# Designing a minibinder against a DeoR family regulator

The target is the DeoR family transcriptional regulator of fatty acid and phospholipid biosynthesis.

Target sequence: MKKKSKAQRQKELIDMLKTDPFYTDEELSSLFDVSIQTIRLDRMSLNIPELRERVKSIAETQSSKVKTLGVKEITGEIIDLSVGRLGISMLEVTQDMIYSKTNTLKDTYIFSLADSLAMAIIDAPKVIMRVANVKSFKLIEQQDRLIAKAEVYRNIDKKHYVKVVINNKAQEQIFRGKFIFEELD

Starting minibinder sequence: MSRKVTILDFALFRFYAHKISRYRKRGNPEKARYYREQARQSFPDPEIYEDLVMILKLSPDGDLVAYLLE

Structure prediction before any mutation:
Amino acid sequence: MKKKSKAQRQKELIDMLKTDPFYTDEELSSLFDVSIQTIRLDRMSLNIPELRERVKSIAETQSSKVKTLGVKEITGEIIDLSVGRLGISMLEVTQDMIYSKTNTLKDTYIFSLADSLAMAIIDAPKVIMRVANVKSFKLIEQQDRLIAKAEVYRNIDKKHYVKVVINNKAQEQIFRGKFIFEELD
Amino acid sequence: MSRKVTILDFALFRFYAHKISRYRKRGNPEKARYYREQARQSFPDPEIYEDLVMILKLSPDGDLVAYLLE
């Protein structure tokens, strides 16, 4: 039975880690039928970092891909991001965001959460909002944690169509926005 | 005040969800259980864990939530 050469194994290792960067050394050892030490030496030779660093690097690379906004211009915190496709962000609702008379969250925070996430996922450097069609389904009447999901659902010419849905901590939808952004190039 | 979920937290959480799914599909419940335990140990705060589950549900990997809850 013919064994794979070191060169062939290392080429396959690179390709496998491009497809699934989360393989452990133990899993790779099993797949290639070599010792864990052999896999570690392969990674060192190829300058492939250990698993924890690979996970961290992937997350940092995703967050650095925002083209439309500076980090300070995003409302809330981005948790998942695929520029050109989708994003997920969270906003902690604190007492200073709540109107004292109605005990409800100021709508400017809800809109800013939706707008900034929608802009963050657009794969173009300069855009402006042309249309916003929004619906509010439920009030936020106490401190809460909002989760926003934005998806690009259409790109036509220089226009990007983004849908944003926001849920409260109880997973109830409180807001839906459909936005059209136009590139300024 | 409570710690907030970060993009790094979710990347690691997604890693665990994918591993659990992989070993369940390979018929290796011992390794699937191991990674489920690693997920719980990495995120012991139930509020953080619940948020990560909700974010995973909304992500393209939402079908993996069932493996975390086994």
């Amino acid at each position: 039975m013919k064994k794979k050469s070191k060169a062939q194994r290392q080429k396959e290792l690179i390709d496998m880690l491009k497809t699934d960067p989360f393989y452990t050394d133990e899993e790779l050892s099993s797949l290639f039928d070599v010792s864990i030490q052999t896999i570690r030496l392969d990674r060192m030779s190829l300058n492939i970092p250990e698993l924890r660093e690979r996970v961290k690097s992937i997350a940092e690379t995703q967050s650095s891909k925002v083209k439309t906004l500076g980090v300070k211009e995003i409302t809330g915190e981005i948790i998942d991001l695929s520029v050109g496709r989708l994003g997920i962000s969270m906003l902690e609702v604190t007492q200073d965001m709540i109107y004292s008379k109605t005990n409800t969250l100021k709508d400017t925070y809800i809109f800013s959460l939706a707008d900034s996430l929608a802009m963050a996922i657009i794969d173009a450097p300069k855009v402006i909002m042309r249309v916003a069609n929004v619906k509010s389904f439920k009030l936020i009447e106490q401190q809460d944690r909002l989760i926003a999901k934005a998806e690009v659902y259409r790109n036509i010419d220089k226009k990007h169509y983004v849908k944003v849905v926001i849920n409260n901590k109880a997973q109830e939808q409180i807001f839906r926005g459909k936005f059209i952004f136009e590139e300024l190039d | 005040m409570s710690r907030k979920v970060t993009i790094l937290d979710f990347a690691l959480f997604r890693f665990y969800a994918h591993k659990i799914s992989r070993y369940r599909k390979r018929g290796n419940p011992e390794k699937a259980r191991y990674y489920r335990e690693q997920a719980r140990q990495s995120f012991p705060d139930p509020e953080i864990y619940e948020d990560l589950v909700m974010i995973l549900k909304l992500s393209p990997d939402g079908d993996l939530v069932a493996y975390l809850l086994e």

All structures and binding effects described here are computed predictions, and none has been measured.

## Trial 1

With valine in place of the binder's Ile7 and serine in place of both Asp51 and Leu58, predicted binding falls sharply against the reference, meaning the best design so far, here the starting one.

Ser51 loses aspartate's salt bridge to target Arg145, Val7 no longer reaches target Ile79, and Ser58 hydrogen-bonds to target Lys149 without packing against it. The whole binder also shifts, so no single replacement can be blamed.

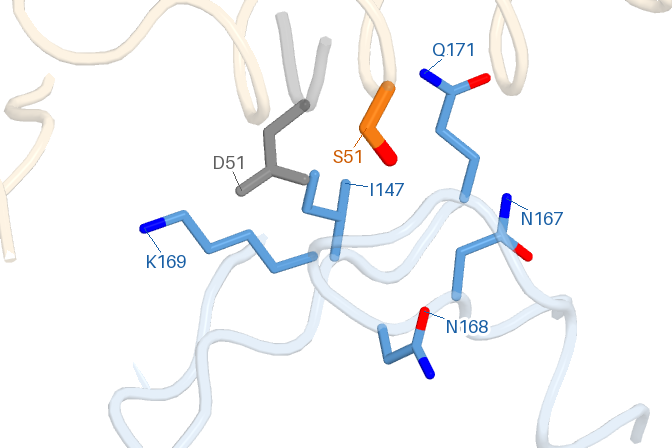
Serine (orange) in place of binder Asp51 (gray), with the old binder overlaid on the new pose and target residues, including Ile147 and Lys169, in blue. These views use one predicted model apiece and draw its polar contacts as dashes; the discussion ignores those that don't recur across predictions.

## Trial 2

Modeling suggests that methionine in place of the binder's Phe15, with lysine in place of both Gln41 and Leu58, greatly loosens binding.

In the reference, Phe15 rests against target Phe22 and Leu51, Leu58 meets target Lys149, and Gln41 has no lasting contact. The variant cannot be placed reliably, so repulsion between the new Lys58 and target Lys149 is only a guess.

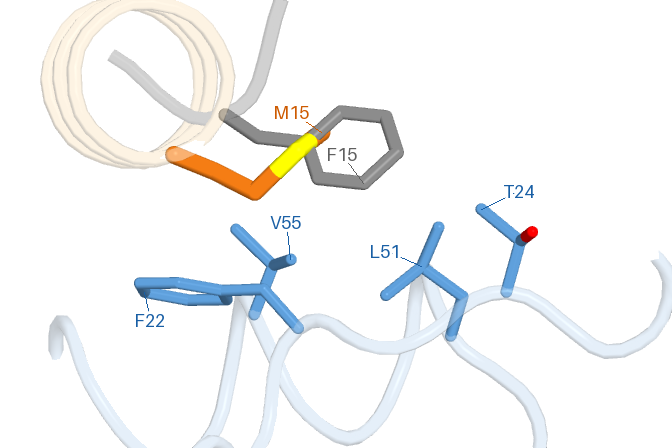
Methionine in place of binder Phe15, with target Phe22, Thr24, Leu51 and Val55.

## Trial 3

Methionine in place of Phe15 and valine in place of Ile55 make a binder predicted to be better than the reference. Both carry forward into the new reference.

Met15 keeps the contacts with target Phe22 and Leu51. Val55 holds target Ile79 and Ile88 but releases Met90 and Ile147, while binder Ile7 gains target Gln62. Smaller hydrophobic side chains may let the helices settle better, though neither replacement is tested alone.

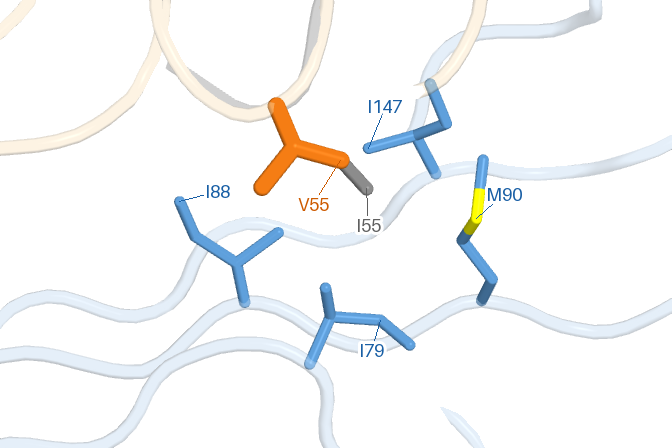
Valine in place of binder Ile55, with target Ile79, Ile88, Met90 and Ile147.

## Trial 4

When the binder has valine in place of Ile7 and isoleucine in place of Leu12, predicted affinity holds steady. The reference stays.

Val7 keeps target Ala59 and Gln62 but loses Ile78 and Ile79, while position 12 remains marginal. Gains elsewhere, including a salt bridge from binder Lys4 to target Glu77, may compensate.

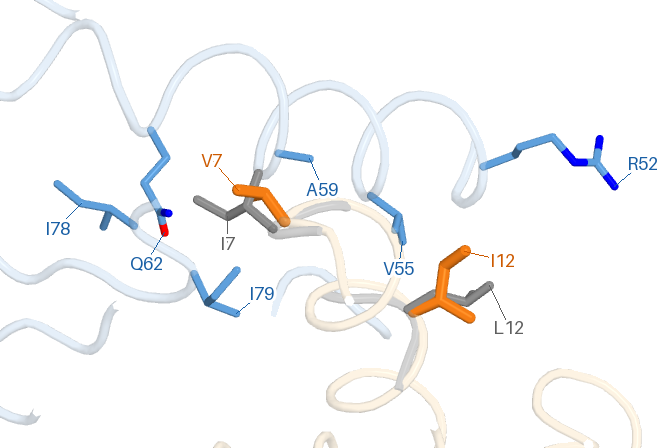
Valine in place of binder Ile7 and isoleucine in place of Leu12, with target Val55, Ala59, Gln62 and Ile79.

## Trial 5

With tyrosine in place of the binder's Ser59, predicted binding falls, and the replacement is dropped.

Serine only grazes the target, whereas tyrosine hydrogen-bonds to target Asp80 and lies against Leu86 and Ile88. However, the neighboring binder Pro60 loses target Arg85 and Leu86. The ring seems to win its contacts by displacing existing ones.

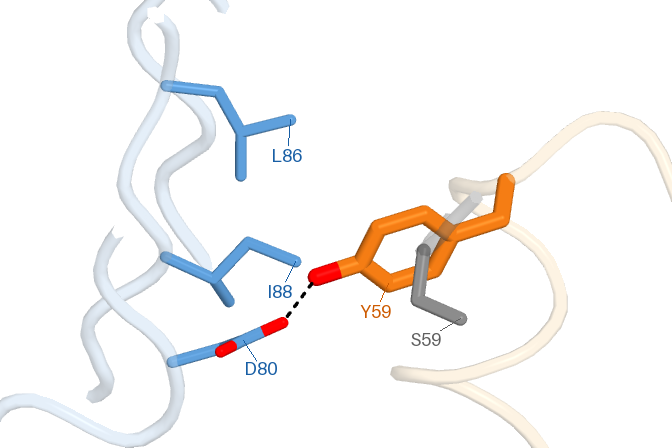
Tyrosine in place of binder Ser59, with target Asp80, Leu86 and Ile88.

## Trial 6

The modeled complex suggests that histidine in place of the binder's Ala11, lysine in place of Leu12 and tyrosine in place of Arg14 loosen binding relative to the reference.

All three original residues touch the target only lightly. His11 now reaches target Ile58, Ala59 and Gln62, Tyr14 leans on target Phe22, and Lys12 stays peripheral. These added contacts do not explain the decline.

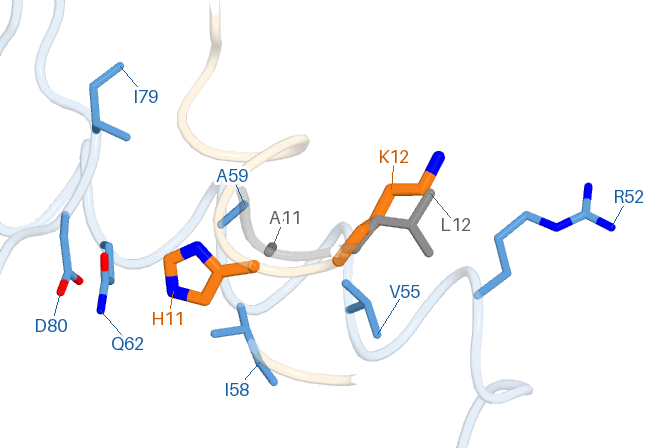
Histidine in place of binder Ala11 and lysine in place of Leu12, with target Val55, Ile58, Ala59 and Gln62.

## Trial 7

Glutamate in place of Met1, with tyrosine in place of both Leu58 and Pro60, gives a binder expected to be far poorer than the reference.

Tyr58 keeps its hold on target Lys149 and adds Ile88, Ile147 and Asn167. Tyr60 abandons proline's contacts with target Arg85 and Leu86, and position 1 stays unengaged. Losing the rigid loop proline is a plausible but unisolated cause.

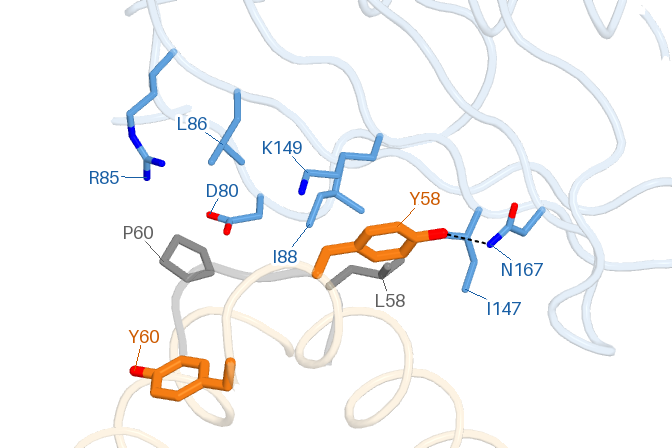
Tyrosine in place of binder Leu58 and Pro60, with target Arg85, Leu86, Ile88 and Lys149.

## Trial 8

Given asparagine in place of the binder's Arg26, computed affinity is about unchanged, and the reference stays.

The short, neutral asparagine gives up a salt bridge to target Glu27. That bridge appears dispensable, perhaps because binder Arg22 also pairs with this glutamate.

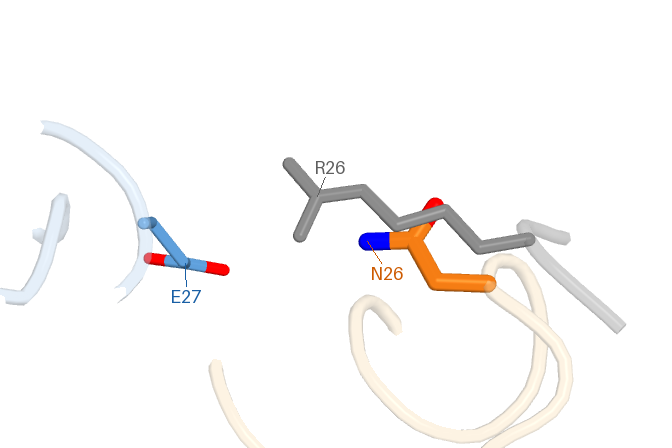
Asparagine in place of binder Arg26, with target Glu27.

## Trial 9

With serine in place of the binder's Met1 and leucine in place of Arg14, predicted binding stays level. Neither is kept.

Position 1 still makes no stable contact, and Leu14 skims target Phe22 as arginine does. Binder Ile7 slips off target Ala59 and Gln62 with no evident net cost.

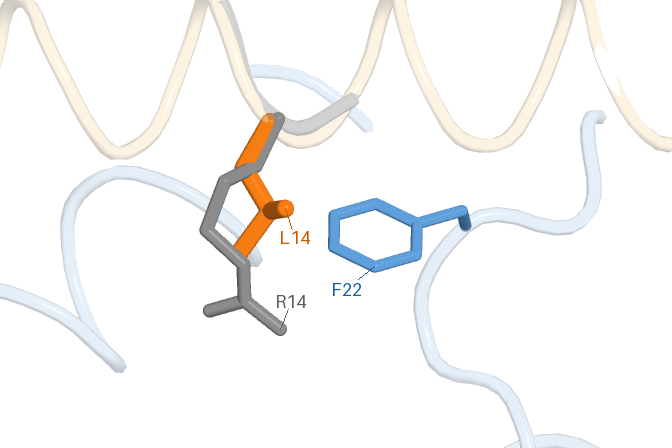
Leucine in place of binder Arg14, with target Phe22.

## Trial 10

The modeled complex suggests that lysine in place of the binder's Arg14 leaves binding much the same, so arginine remains.

Lys14 forms a salt bridge with target Asp80, and binder Glu47 forms another with target Arg145. Surface charge pairs often barely repay the cost of shedding water, which may apply here.

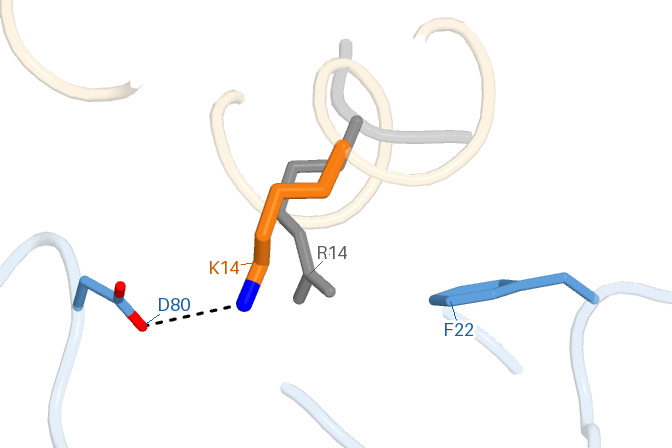
Lysine in place of binder Arg14, with target Phe22 and Asp80.

## Trial 11

Leucine in place of Lys4, lysine in place of Arg22 and histidine in place of Arg26 yield a binder predicted to be on par with the reference, which stays.

Leu4 gains packing against target Met90 and Arg145. Lys22 keeps the bridge to target Glu27 but loses Asp20, and His26 disengages. The gains and losses may cancel, or each may be small.

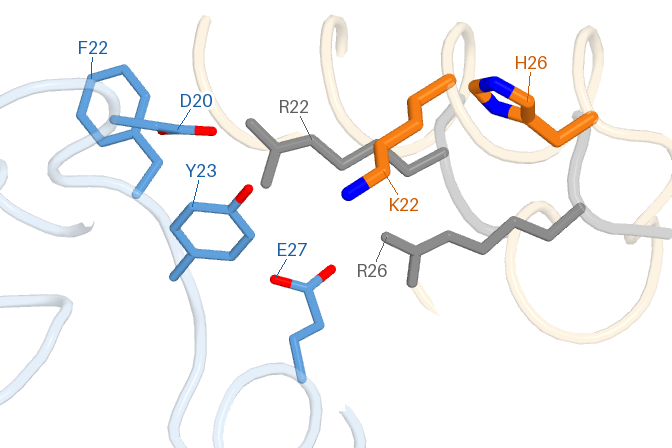
Lysine in place of binder Arg22 and histidine in place of Arg26, with target Asp20 and Glu27.

## Trial 12

When the binder has lysine in place of Ala11 and tryptophan in place of Ser59, predicted affinity goes down. Both are dropped.

Where the small originals hardly reach the target, Lys11 pairs with target Asp80 and Trp59 spreads over a patch including target Leu81, Leu86 and Ile88. However, salt bridges to target Asp20 and Glu26 disappear, as does binder Leu58's packing against target Lys149. As in trial 5, bulk at position 59 may disturb its neighbors.

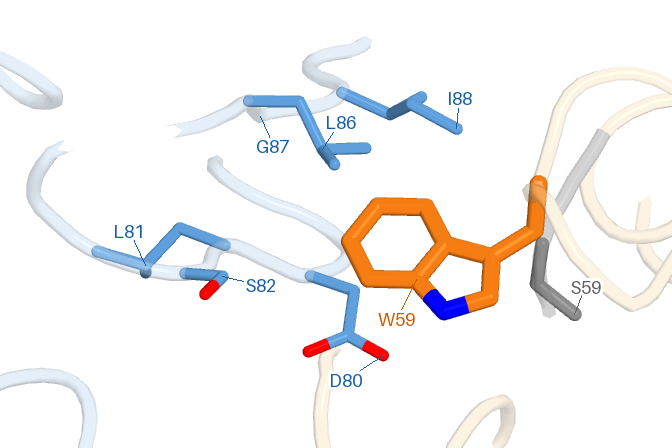
Tryptophan in place of binder Ser59, with target Asp80, Leu81, Leu86 and Ile88.

## Trial 13

With valine in place of the binder's Ala11 and leucine in place of both Arg14 and Met54, computed binding stays level. The reference is unchanged.

Val11 nestles among target Phe22, Val55, Ile58 and Ala59, while both leucines reproduce their predecessors' contacts. Packing lost at binder Val5, Leu58 and Pro60 may offset the gain.

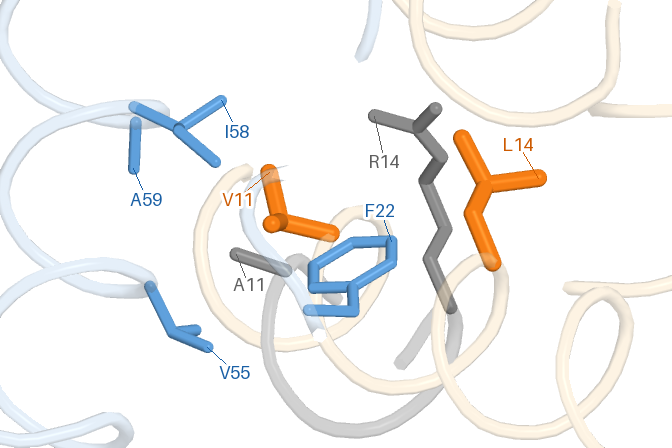
Valine in place of binder Ala11 and leucine in place of Arg14, with target Phe22, Val55, Ile58 and Ala59.

## Trial 14

Modeling suggests that aspartate in place of the binder's Thr6, phenylalanine in place of Tyr23 and methionine in place of Lys57 loosen binding relative to the reference.

Positions 6 and 57 stay on the fringe, and Phe23 makes closer contact with target Glu27, so the contacts offer no clear explanation. Asp6 does bring a negative charge near target Glu77, which could be unfavorable.

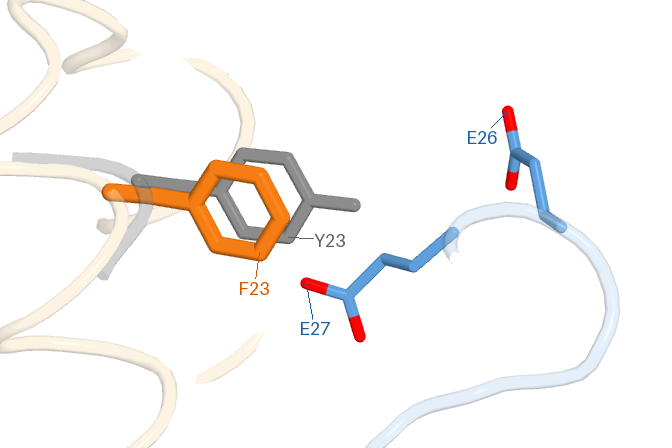
Phenylalanine in place of binder Tyr23, with target Glu26 and Glu27.

## Trial 15

Isoleucine in place of Lys19 gives a binder predicted to be better than the reference. It joins Met15 and Val55 in the new reference.

Lysine only brushes target Thr24 and Leu51, whereas isoleucine sits against Thr24. One helical turn along, binder Tyr23 gains hydrogen bonds to target Thr24 and Glu26, although binder Lys31 loses its bridge to that glutamate. A compact hydrophobic side chain probably seats this stretch of helix more snugly.

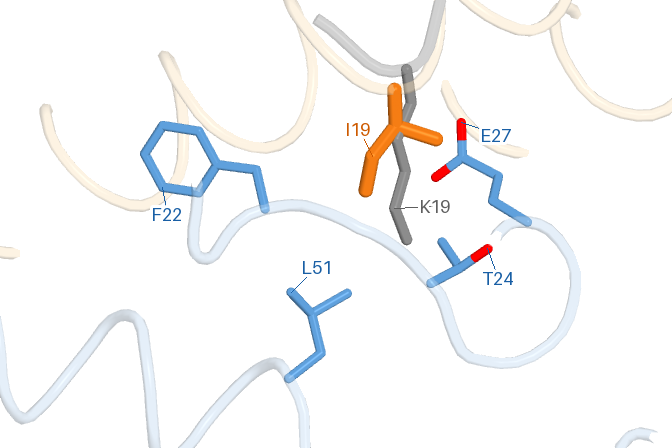
Isoleucine in place of binder Lys19, with target Phe22, Thr24, Glu27 and Leu51.

## Trial 16

Given arginine in place of the binder's Phe10 and valine in place of Tyr23, predicted affinity drops steeply. Neither is kept.

Arg10 preserves the packing against target Ile79 and Asp80 and adds a salt bridge to the latter. Val23 loses tyrosine's hydrogen bonds to target Thr24 and Glu26, along with its packing. That loss looks the likelier cause, though removing the Phe10 ring may contribute.

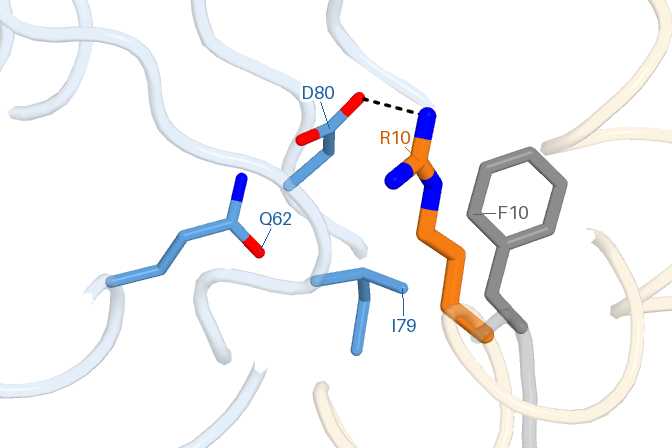
Arginine in place of binder Phe10, with target Gln62, Ile79 and Asp80.

## Trial 17

With leucine in place of the binder's Lys4, proline in place of Val5 and leucine in place of Met54, predicted binding rises. All three enter the new reference.

Unlike the loosely engaged lysine, Leu4 covers target Met90, Glu92 and Arg145. Pro5 adds target Met90 to valine's contact with Ile79, and Leu54 trades target Ile147 for Lys169. The backbone of binder Ser2 and Arg3 now hydrogen-bonds to target Arg145. Both leucines appear in earlier neutral trials, hinting that proline helps order this loop, but those trials include other replacements and do not isolate it.

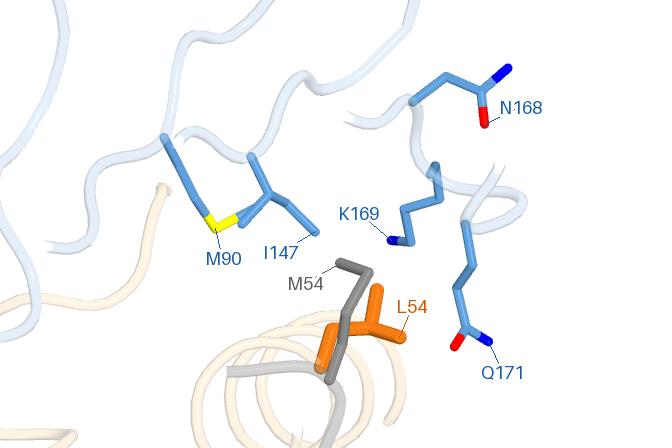
Leucine in place of binder Met54, with target Ile147, Lys169 and Gln171.

## Trial 18

The modeled complex suggests that phenylalanine in place of the binder's Tyr23, glutamine in place of Asp51 and glutamate in place of Leu58 loosen binding. The reference stays.

Phe23 lacks the hydroxyl that bonds to target Glu26. Gln51 exchanges salt bridges to target Arg145 and Lys169 for a hydrogen bond and packing with Arg145, and Glu58 leaves target Ile147. The binder's opening loop also loses its backbone bonds to target Arg145. Any of these could contribute.

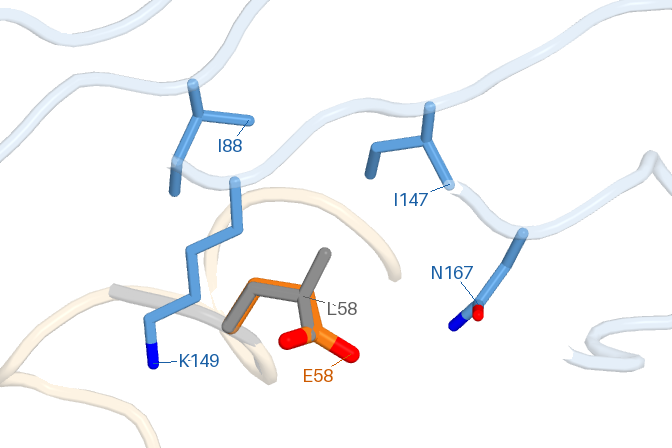
Glutamate in place of binder Leu58, with target Ile88, Ile147, Lys149 and Asn167.

## What the predictions favor

The best design comes from trial 17 and is predicted to bind far better than the start. Its accumulated replacements are Leu4, Pro5, Met15, Ile19, Leu54 and Val55.

Final sequence: MSRLPTILDFALFRMYAHIISRYRKRGNPEKARYYREQARQSFPDPEIYEDLVLVLKLSPDGDLVAYLLE

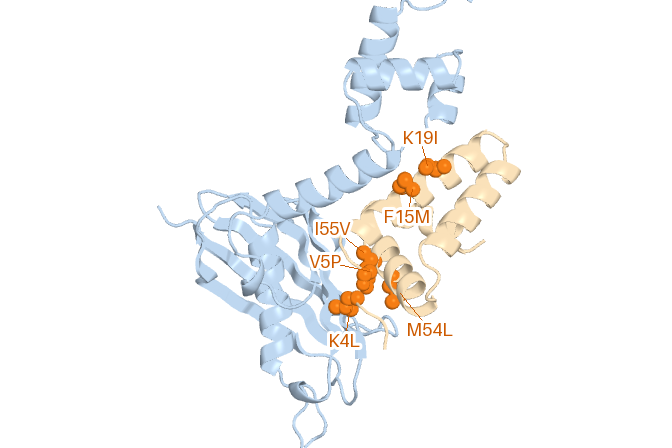
The final complex, with the target pale blue, the binder pale orange and side chains that differ from the start as orange spheres.

Along the binder's first helix, the predictions favor hydrophobic Met15 against target Phe22 and Leu51, compact Ile19 against target Thr24, and a hydrogen-bonding Tyr23 beside target Glu26. Binder Ile7 and Phe10 cover target Ile79, while a positive charge at binder position 22 complements target Glu27. Binder positions 14 and 26 appear more forgiving.

Against the target's strands, they favor nonpolar side chains: binder Leu4 and Pro5 over target Met90, Val55 against target Ile79 and Ile88, Leu58 by target Ile147, and Pro60 on target Leu86. Binder Asp51 supplies a negative charge for target Arg145 and Lys169.

They disfavor a large aromatic at binder position 59. Large polar residues at position 11 and replacements of binder Tyr23, Asp51 or Leu58 also look best avoided, although that evidence comes only from combined replacements. Extra contacts alone are a poor guide, and the predictions mostly reward modestly sized hydrophobic side chains that leave these anchors in place.